# Nanobody design against a Photorhabdus luminescens acyl carrier protein

The target was an acyl carrier protein from Photorhabdus luminescens, and the binder was a nanobody of 119 residues.

Target sequence: MNQLEIVARESLVASLTISITAQAISLQENMSDAYGLTSLNKVLFITSLCNKMKIDLSRFTEDDLENMRTLGNVIDILSAHAAT

Starting nanobody: QVKLQESGGGLVQPGGSLRLSCASSVPLRSILLMGWYRQAPGKQRELVAGILRGGETAYADSVKGRFTISRDDAKNTVFLQMNSLTTEDTAVYYCNAILVEGDRFGLYWGQGTQVTVSS

Computed backbone of the complex, before any changes:
């Protein structure tokens, strides 16, 4: 498990109102449907994750945030921007 | 450019209270989201609280019921009222702001203010 995935899992758990371990998070589940992630907490989660990983949030659009429906989506999108 | 200035940190005994302020160089109505983060020595920066332009708030579980985020649009200032402090709350506290600039987000951080909870 790479550092981005580890930090992403921990950051998501910290942004949820339910009790769940980082290891129990599915990369494929819709975060709102499965874990109750609100729009506010999603923005806060992404901001915190980008800060921890030193990824420039200004490179993202509102469409990018819309496409971050699963934790796997988040990791894929952030990996693509970090590589460039 | 948006500038954020934190103030109100200091040394306080366990059980005590502090109120942090974050003054913005732009009107708060221009800012989508204001947040407070903190970083303890040897730890990663973590979310403490956030407030949307429309007034919706969110808190980390570790501070719920003890911390309150609020805003004063006339003063261009966001506040974090911190009550019932413990040594676990010792950290540098950072204000951040997210704006929509065109079709992209702009992200801004303050310089931080130290909070130390010690007997």
């Amino acid at each position: 498990m790479n550092q981005l995935e580890i930090v992403a899992r921990e950051s998501l758990v910290a942004s949820l109102t339910i009790s769940i371990t980082a290891q129990a998070i599915s990369l494929q589940e819709n975060m709102s449907d499965a874990y109750g992630l609100t729009s506010l907490n999603k923005v806060l989660f992404i901001t915190s994750l980008c800060n921890k990983m030193k990824i420039d949030l200004s490179r993202f659009t509102e469409d990018d945030l819309e496409n971050m429906r699963t934790l796997g989506n988040v990791i894929d999108i952030l990996s693509a921007h970090a590589a460039t | 450019q948006v500038k954020l200035q934190e103030s109100g940190g200091g040394l306080v005994q366990p059980g005590g209270s502090l109120r942090l302020s974050c003054a913005s160089s732009v009107p708060l109505r221009s800012i989508l989201l204001m947040g407070w983060y903190r970083q303890a020595p040897g730890k990663q920066r973590e979310l403490v609280a956030g407030i949307l332009r429309g007034g919706e708030t969110a808190y980390a579980d570790s501070v719920k019921g003890r911390f309150t985020i609020s805003r004063d649009d006339a003063k261009n200032t966001v506040f974090l009222q911190m009550n019932s402090l413990t040594t676990e709350d010792t950290a540098v506290y950072y204000c951040n702001a997210i704006l929509v600039e065109g079709d992209r987000f702009g992200l801004y951080w303050g310089q931080g203010t130290q909070v130390t909870v010690s007997s």

The site was mostly helical, spanning target Leu40, Val43, Leu44, Thr47 and Asn51 and a second stretch from Leu57 to Leu65 that included a short loop. The nanobody's CDR1 and CDR2 lay around target Leu40 to Leu44, while CDR3 reached from target Thr47 across the second stretch.

Nothing was measured in a laboratory: every structure and outcome was computed. Numbering is sequential along each chain, not by an antibody scheme, and all substitutions were in the binder.

## 1. p.Asp103Arg and p.Arg104Gly

Introducing p.Asp103Arg and p.Arg104Gly into CDR3 had a negative predicted effect, leaving the starting design as the current lead. Binder Asp103 had only grazed target Thr61 and Glu62, but Arg104 had hydrogen-bonded to the backbone of target Arg59. Losing that bond may have mattered, although the variant could not be placed reliably.

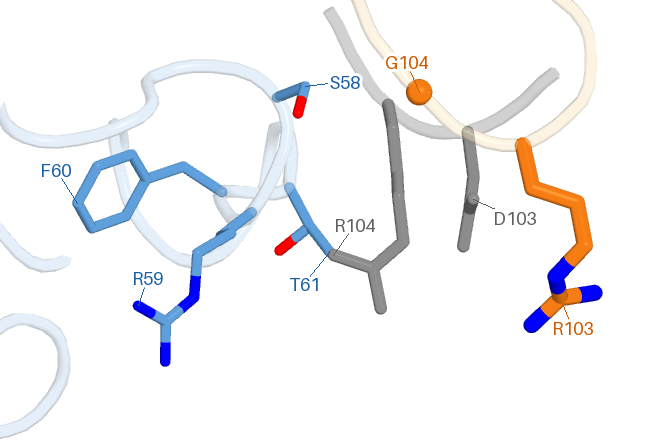
p.Arg104Gly and p.Asp103Arg laid onto the earlier pose, with old side chains in gray, new ones in orange and target Ser58, Arg59, Phe60 and Thr61 in blue. The close-ups each come from a single predicted structure, whose polar contacts are dashed; the description keeps to bonds found in a majority of the models.

## 2. p.Gly50Ser

With p.Gly50Ser in CDR2, computed binding went down, and the substitution was dropped. Binder Gly50 had sat just within reach of target Leu44. The new pose was uncertain, but there may have been little room for even a small polar side chain beside that hydrophobic surface.

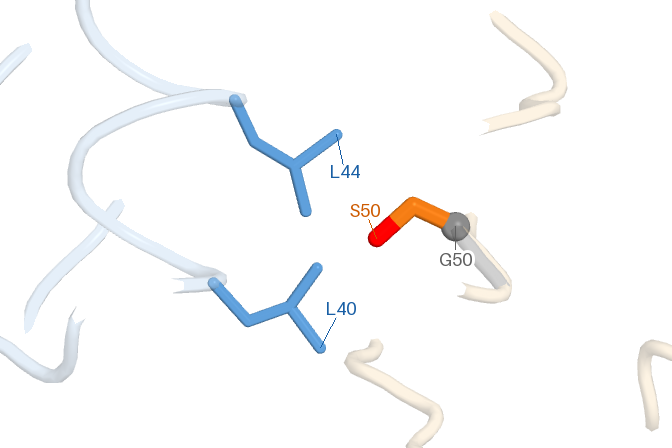
p.Gly50Ser overlaid on the earlier pose, near target Leu40 and Leu44.

## 3. p.Leu52Ile

The CDR2 substitution p.Leu52Ile was computed to be unfavorable and was not kept. Binder Leu52 had rested against target Leu40, and the variant had no dependable pose. Isoleucine is similarly hydrophobic but branches closer to the backbone, which suggested that shape mattered here.

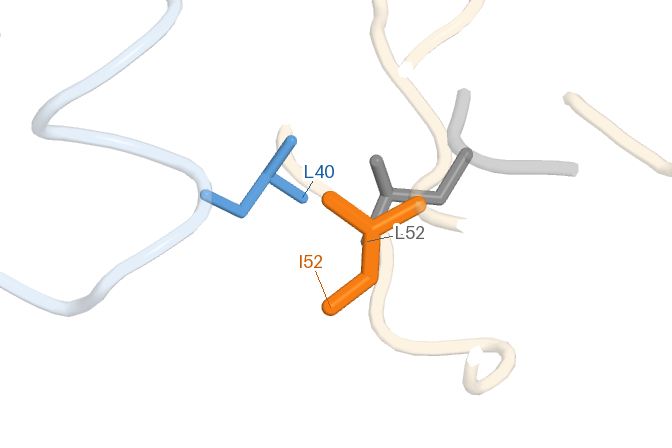
p.Leu52Ile beside target Leu40.

## 4. p.Asp103Arg, p.Arg104Gly, p.Phe105Leu and p.Gly106Tyr

Combining p.Asp103Arg, p.Arg104Gly, p.Phe105Leu and p.Gly106Tyr in CDR3 increased predicted affinity, and this variant became the current lead. Binder Phe105 had lain against target Leu57, Glu62 and Leu65. Its replacement nestled among target Leu57, Phe60 and Leu65 and formed backbone-to-backbone hydrogen bonds with target Ser58 and Phe60. Binder Arg103 met target Thr61, and binder Tyr106 met target Ser58, while the bond to target Arg59 disappeared.

Elsewhere, binder Leu32, Leu33 and Leu52 gained contact with target Val43, Leu40 and Ser39, respectively, and binder Leu47 and Leu107 let go of target Leu44 and Leu57. Given variant 1, the benefit probably depended on the change at 105, 106 or both. A smaller side chain at 105 may have let the backbones pair.

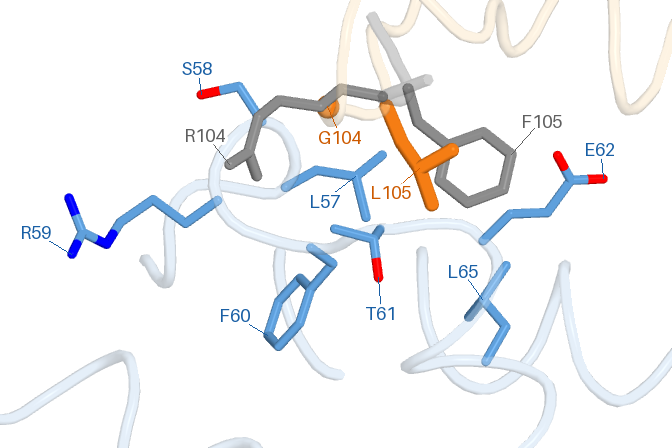
p.Phe105Leu and p.Arg104Gly with target Leu57 through Glu62 and Leu65.

## 5. p.Leu33Ser, p.Leu52Met, p.Arg103Gln and p.Leu105Tyr

A variant carrying p.Leu33Ser, p.Leu52Met, p.Arg103Gln and p.Leu105Tyr was far less likely to bind, by the model, and was discarded. Binder Leu33 in CDR1 had covered target Leu40, Val43 and Leu44, a hydrophobic patch poorly suited to serine. The binder's packing leucines at 52 and 105 and its contact with target Thr61 were altered too. Without a reliable pose, the loss could not be apportioned.

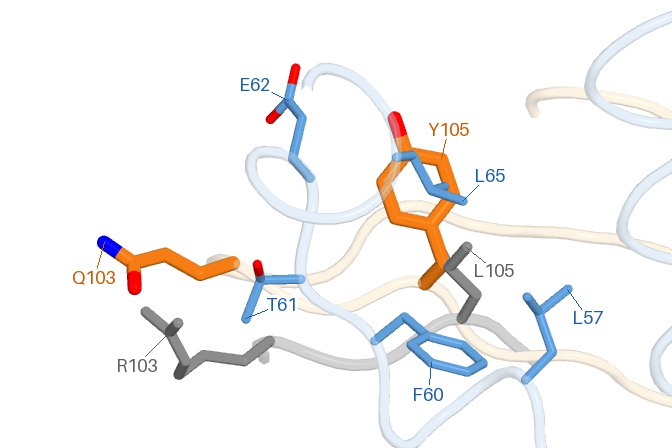
p.Leu105Tyr and p.Arg103Gln with target Leu57, Phe60, Thr61, Glu62 and Leu65.

## 6. p.Arg53Lys and p.Arg103Ser

After p.Arg53Lys and p.Arg103Ser, predicted affinity decreased, so the current lead stood. Binder Arg53 in CDR2 had formed a salt bridge with target Glu62, and binder Arg103 had leaned on target Thr61. The new contacts were unresolved. Lysine keeps the charge but lacks arginine's broad hydrogen-bonding head, and serine is much shorter, so either could have contributed.

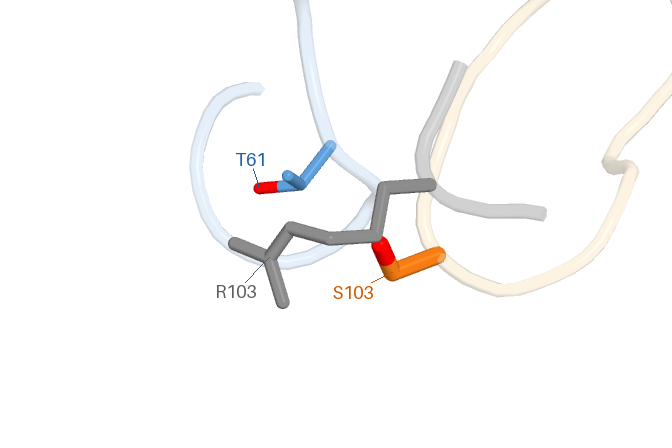
p.Arg103Ser beside target Thr61.

## 7. p.Gly54Ser and p.Leu107Glu

With p.Gly54Ser and p.Leu107Glu, computed binding went up sharply, and both were carried forward. In CDR3, binder Leu107 had merely brushed target Thr47, whereas Glu107 hydrogen-bonded to target Asn51. Binder position 54 in CDR2 had no stable contact before or after. Giving the target's amide a polar partner was the more visible explanation, though neither substitution was tested alone.

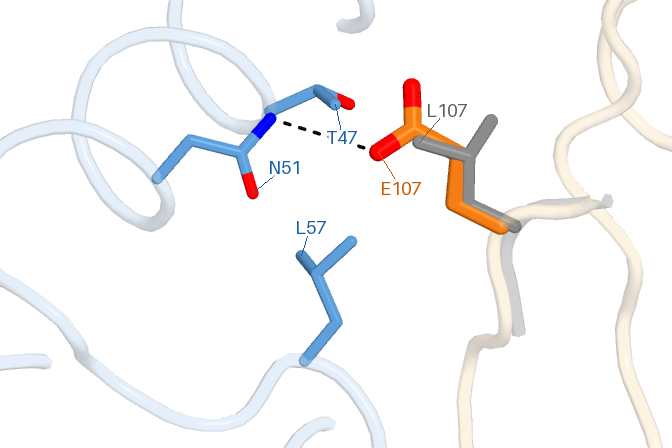
p.Leu107Glu with target Thr47, Asn51 and Leu57.

## 8. p.Gly50Asp and p.Glu107His

The pair p.Gly50Asp and p.Glu107His had a strongly negative predicted effect and was set aside. Binder Gly50 had lightly touched target Leu40, and binder Glu107 had bonded to target Asn51. No trustworthy pose emerged, but aspartate may have pushed a charge against a hydrophobic surface, while histidine may have missed the hydrogen bond.

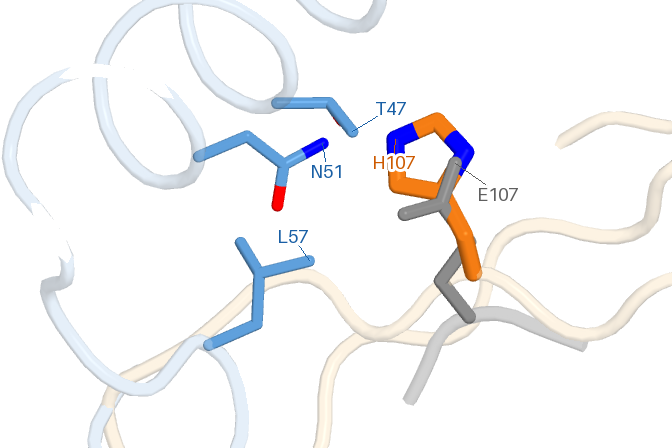
p.Glu107His overlaid on the earlier pose, near target Thr47, Asn51 and Leu57.

## 9. p.Leu33Ile, p.Thr57Ile, p.Arg103Gly and p.Leu105Phe

Together, p.Leu33Ile, p.Thr57Ile, p.Arg103Gly and p.Leu105Phe were computed to be highly unfavorable, and the current lead was retained. Binder Leu33 and Leu105 had occupied the hydrophobic patches around target Val43 and Phe60. Binder Arg103 had contacted target Thr61, while binder Thr57 had only skimmed target Leu40. Reshaping both leucines plausibly spoiled the fit, but the pose was too uncertain to show it.

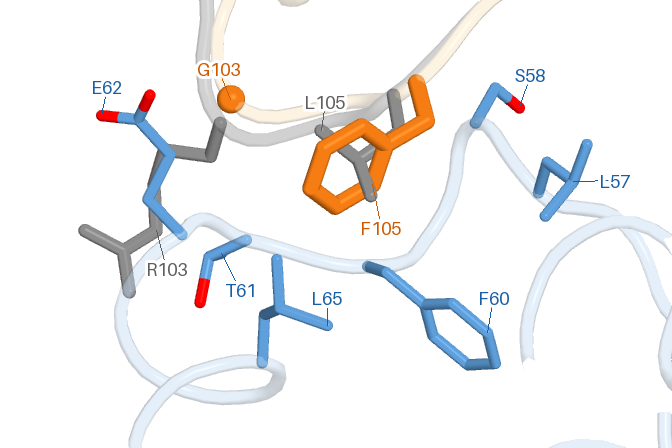
p.Leu105Phe and p.Arg103Gly with target Leu57, Ser58, Phe60, Thr61, Glu62 and Leu65.

## 10. p.Ile51Phe, p.Arg53Tyr, p.Glu56Trp and p.Glu107Leu

With p.Ile51Phe, p.Arg53Tyr, p.Glu56Trp and p.Glu107Leu, predicted affinity decreased steeply, and none was kept. Binder Glu56 in CDR2 had hydrogen-bonded to target Thr38 and the backbone of target Leu40, and had packed against that leucine, which binder Ile51 scarcely reached. The variant also removed the charged partners of target Glu62 and Asn51. It lacked a credible pose, but added bulk and hydrophobicity apparently could not replace these polar links.

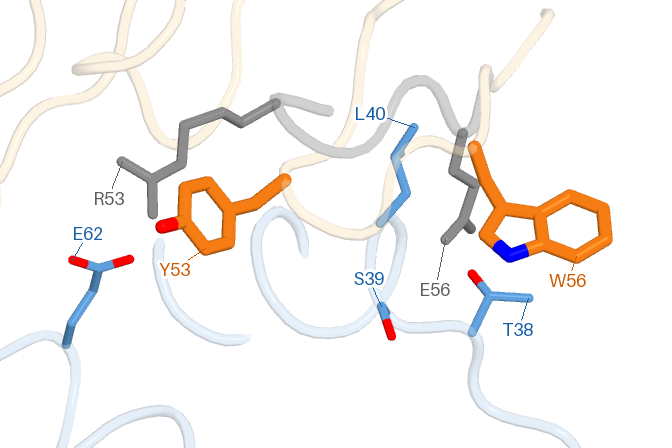
p.Arg53Tyr and p.Glu56Trp laid onto the earlier pose, with target Thr38, Ser39, Leu40 and Glu62.

## 11. p.Met34Ala

On its own, p.Met34Ala in CDR1 had a positive predicted effect and entered the current lead. Neither side chain made steady contact with the target, so contacts did not explain the gain. This position usually points into the nanobody core, and a smaller residue might have adjusted the loop bearing binder Leu32 and Leu33.

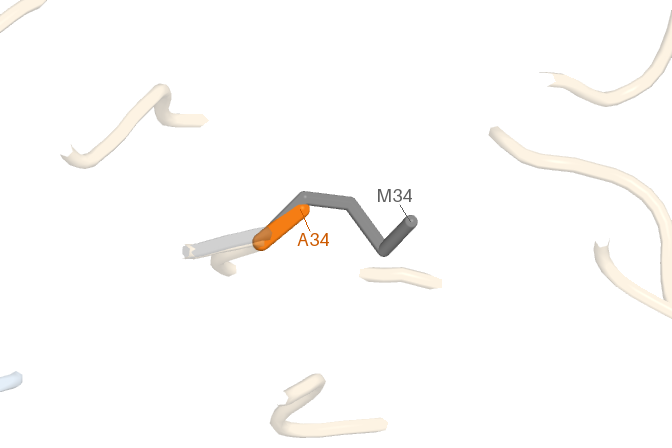
p.Met34Ala, with no target residue close enough to be drawn.

## 12. p.Thr57Ile, p.Leu99Val, p.Glu101Ile and p.Gly102Arg

Adding p.Thr57Ile, p.Leu99Val, p.Glu101Ile and p.Gly102Arg made the nanobody more likely to bind, by the model, and all were carried forward. Binder position 57 stayed in marginal contact with target Leu40, and the CDR3 positions had no persistent contacts before or after. Contacts therefore offered no explanation, although a more positive CDR3 might have suited the acidic target residues Glu62 and Asp63.

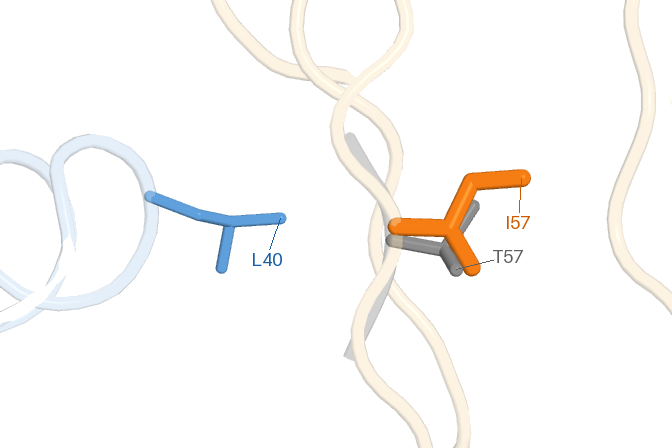
p.Thr57Ile beside target Leu40.

## 13. p.Leu52Phe and p.Leu105Phe

When p.Leu52Phe was paired with p.Leu105Phe, computed binding went down greatly, so both leucines stayed. Binder Phe52 kept target Ser39 and Leu40 and added Val43. Binder Phe105 extended its packing to target Thr61 and Glu62 and kept the backbone bond to target Ser58, but lost the one to target Phe60. The rings touched more of the target, yet their bulk may have prevented a close fit.

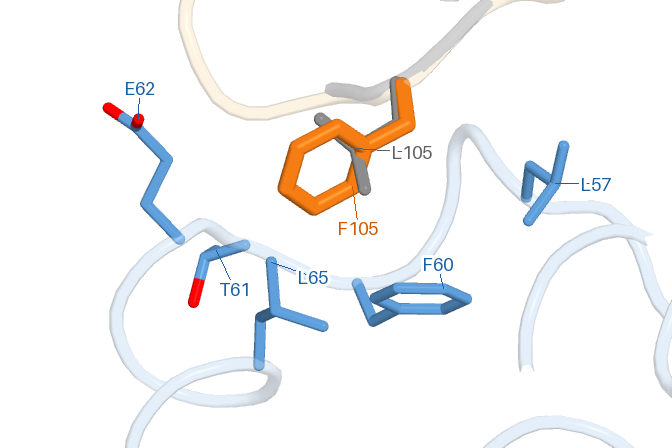
p.Leu105Phe among target Leu57, Phe60, Thr61, Glu62 and Leu65.

## 14. p.Ile57Val, p.Ile98Asn, p.Val100Arg and p.Leu105Tyr

The predicted effect of p.Ile57Val, p.Ile98Asn, p.Val100Arg and p.Leu105Tyr was strongly negative, and the variant was dropped. In CDR3, binder Ile98 and Val100 had pressed against target Thr47 and Glu62, respectively, whereas binder Ile57 in CDR2 was peripheral. No pose was convincing. Polar replacements may have disrupted that packing, and tyrosine may have crowded the space beside target Phe60 that binder Leu105 had filled.

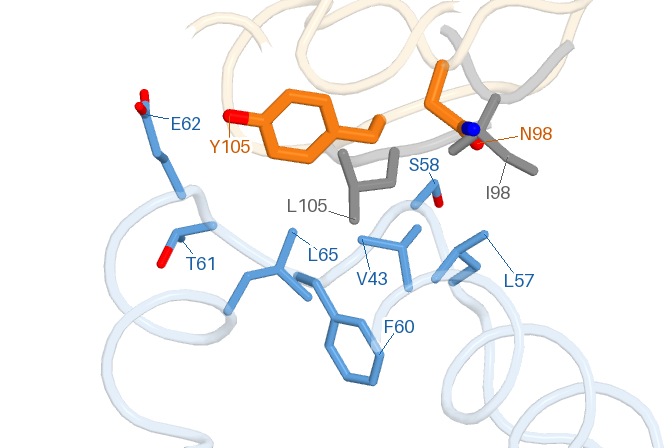
p.Leu105Tyr and p.Ile98Asn with target residues including Val43, Leu57, Phe60 and Leu65.

## 15. p.Leu33Arg, p.Leu52Trp, p.Glu56Ile and p.Ile57Tyr

The set p.Leu33Arg, p.Leu52Trp, p.Glu56Ile and p.Ile57Tyr left the nanobody much less likely to bind, by the model, and was rejected. The original binder residues had all bordered target Leu40. Although the variant's placement was unclear, it brought charge and large rings to a hydrophobic patch while removing the carboxylate that had bonded to target Thr38.

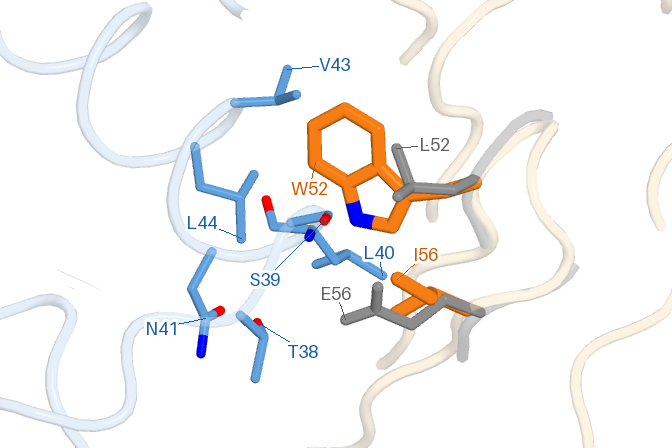
p.Glu56Ile and p.Leu52Trp overlaid on the earlier pose, with target Thr38 through Asn41, Val43 and Leu44.

## 16. p.Tyr106Phe

After p.Tyr106Phe in CDR3, predicted affinity was essentially unchanged, and the current lead kept tyrosine. Both rings lay against target Ser58, suggesting that the tyrosine hydroxyl contributed little.

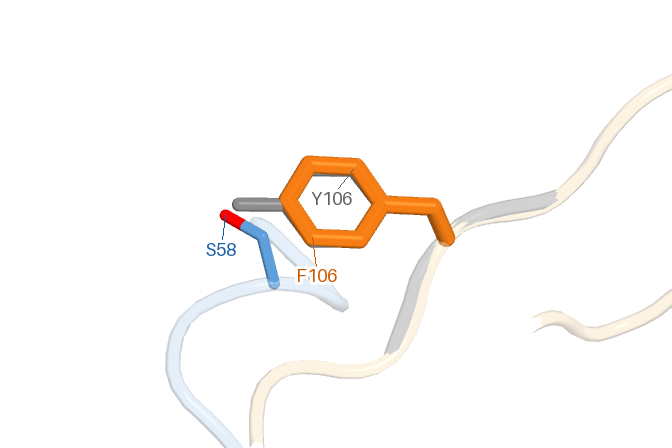
p.Tyr106Phe beside target Ser58.

## 17. p.Tyr106Leu and p.Glu107Val

The substitutions p.Tyr106Leu and p.Glu107Val were computed to be unfavorable and were not adopted. Binder Leu106 still contacted target Ser58, but binder Val107 lost the hydrogen bond to target Asn51 and only grazed target Leu57. The missing bond was a likely cause, although losing the ring could also have counted.

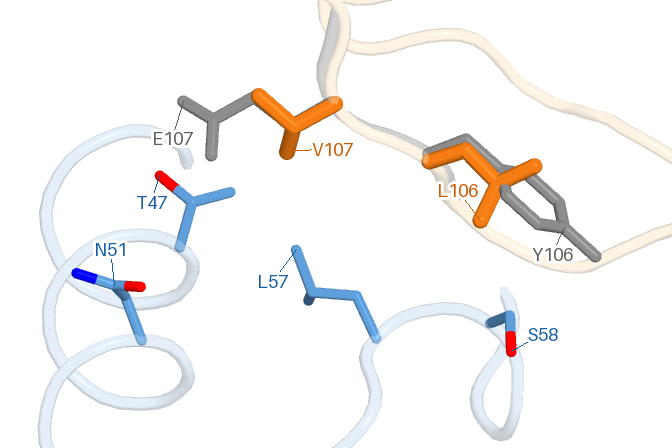
p.Glu107Val and p.Tyr106Leu with target Thr47, Asn51, Leu57 and Ser58.

## 18. p.Leu52Val and p.Glu56Ser

With p.Leu52Val and p.Glu56Ser in CDR2, predicted affinity decreased sharply, and the current lead held. Binder Val52 retained target Leu40 but no longer packed against target Ser39. Binder Ser56 made only glancing contact with those residues and lost the hydrogen bonds to target Thr38 and the Leu40 backbone. Both replacements appeared too short to reach all their former partners.

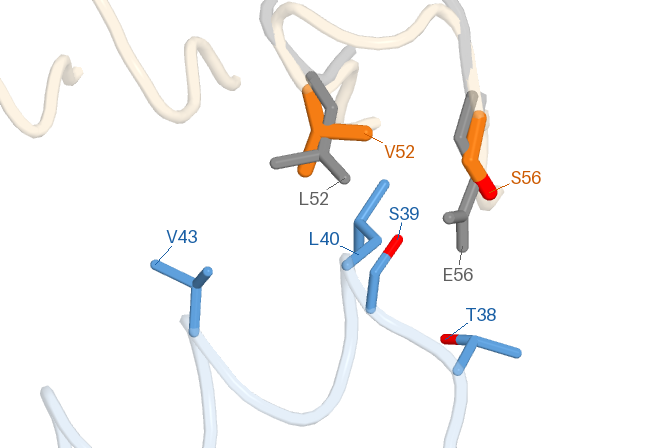
p.Leu52Val and p.Glu56Ser with target Thr38, Ser39, Leu40 and Val43.

## 19. p.Glu56Met, p.Ile98Gln, p.Arg103Ser and p.Glu107His

Under p.Glu56Met, p.Ile98Gln, p.Arg103Ser and p.Glu107His, computed binding went far down, and the variant was discarded. In the current lead, binder Arg103 now formed a salt bridge with target Asp63. The variant removed that arginine, the glutamates bonding to target Thr38 and Asn51, and the isoleucine resting on target Thr47. Several losses probably combined, though no firm pose was available to confirm them.

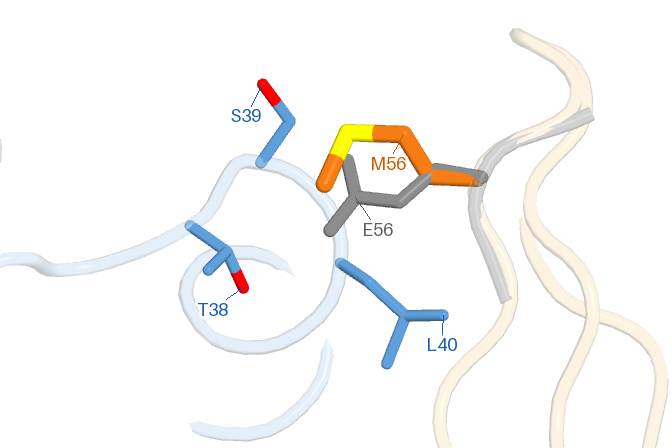
p.Glu56Met laid onto the earlier pose, near target Thr38, Ser39 and Leu40.

## The final design

Variant 12 was the best overall, accumulating the substitutions of variants 4, 7, 11 and 12. Its predicted binding was far better than that of the starting design, and its interface was modelled with confidence.

Final nanobody: QVKLQESGGGLVQPGGSLRLSCASSVPLRSILLAGWYRQAPGKQRELVAGILRSGEIAYADSVKGRFTISRDDAKNTVFLQMNSLTTEDTAVYYCNAIVVIRRGLYEYWGQGTQVTVSS

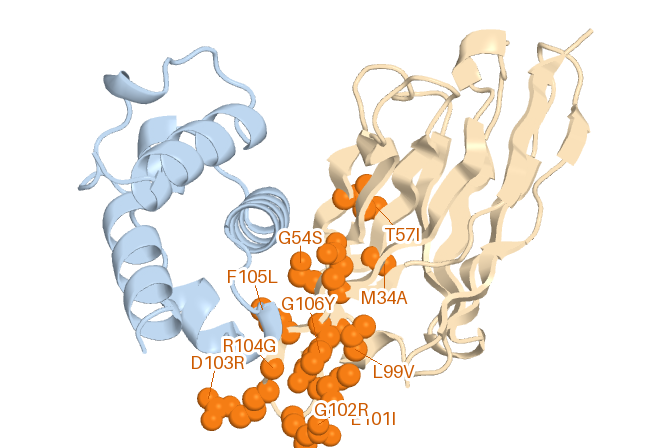
The whole final complex, with the target in pale blue, the binder in pale orange and side chains that differ from the start as orange spheres.

## What this target wanted from a binder

The predictions favored medium-sized aliphatic side chains on both hydrophobic patches. Binder Leu32, Leu33 and Leu52, helped by Ala58, covered the surface formed by target Leu40, Val43 and Leu44. Binder Leu105 fitted among target Leu57, Phe60 and Leu65 while pairing with the target backbone. Binder Ile98 and Val100 added packing, as did position 106, where tyrosine and phenylalanine served about equally.

Around these patches, the favored designs had long, charged side chains: binder Glu56 for target Thr38 and the Leu40 backbone, binder Glu107 for target Asn51, and binder Arg53 and Arg103 for target Glu62 and Asp63. These were only changed in combinations, so their individual worth remained an inference.

The predictions argued most directly against serine at binder position 50 and isoleucine at 52. They also disfavored combinations that put aromatic rings at binder 52 or 105, placed polar residues at 33 or 98, or stripped away the charged side chains around the hydrophobic patches.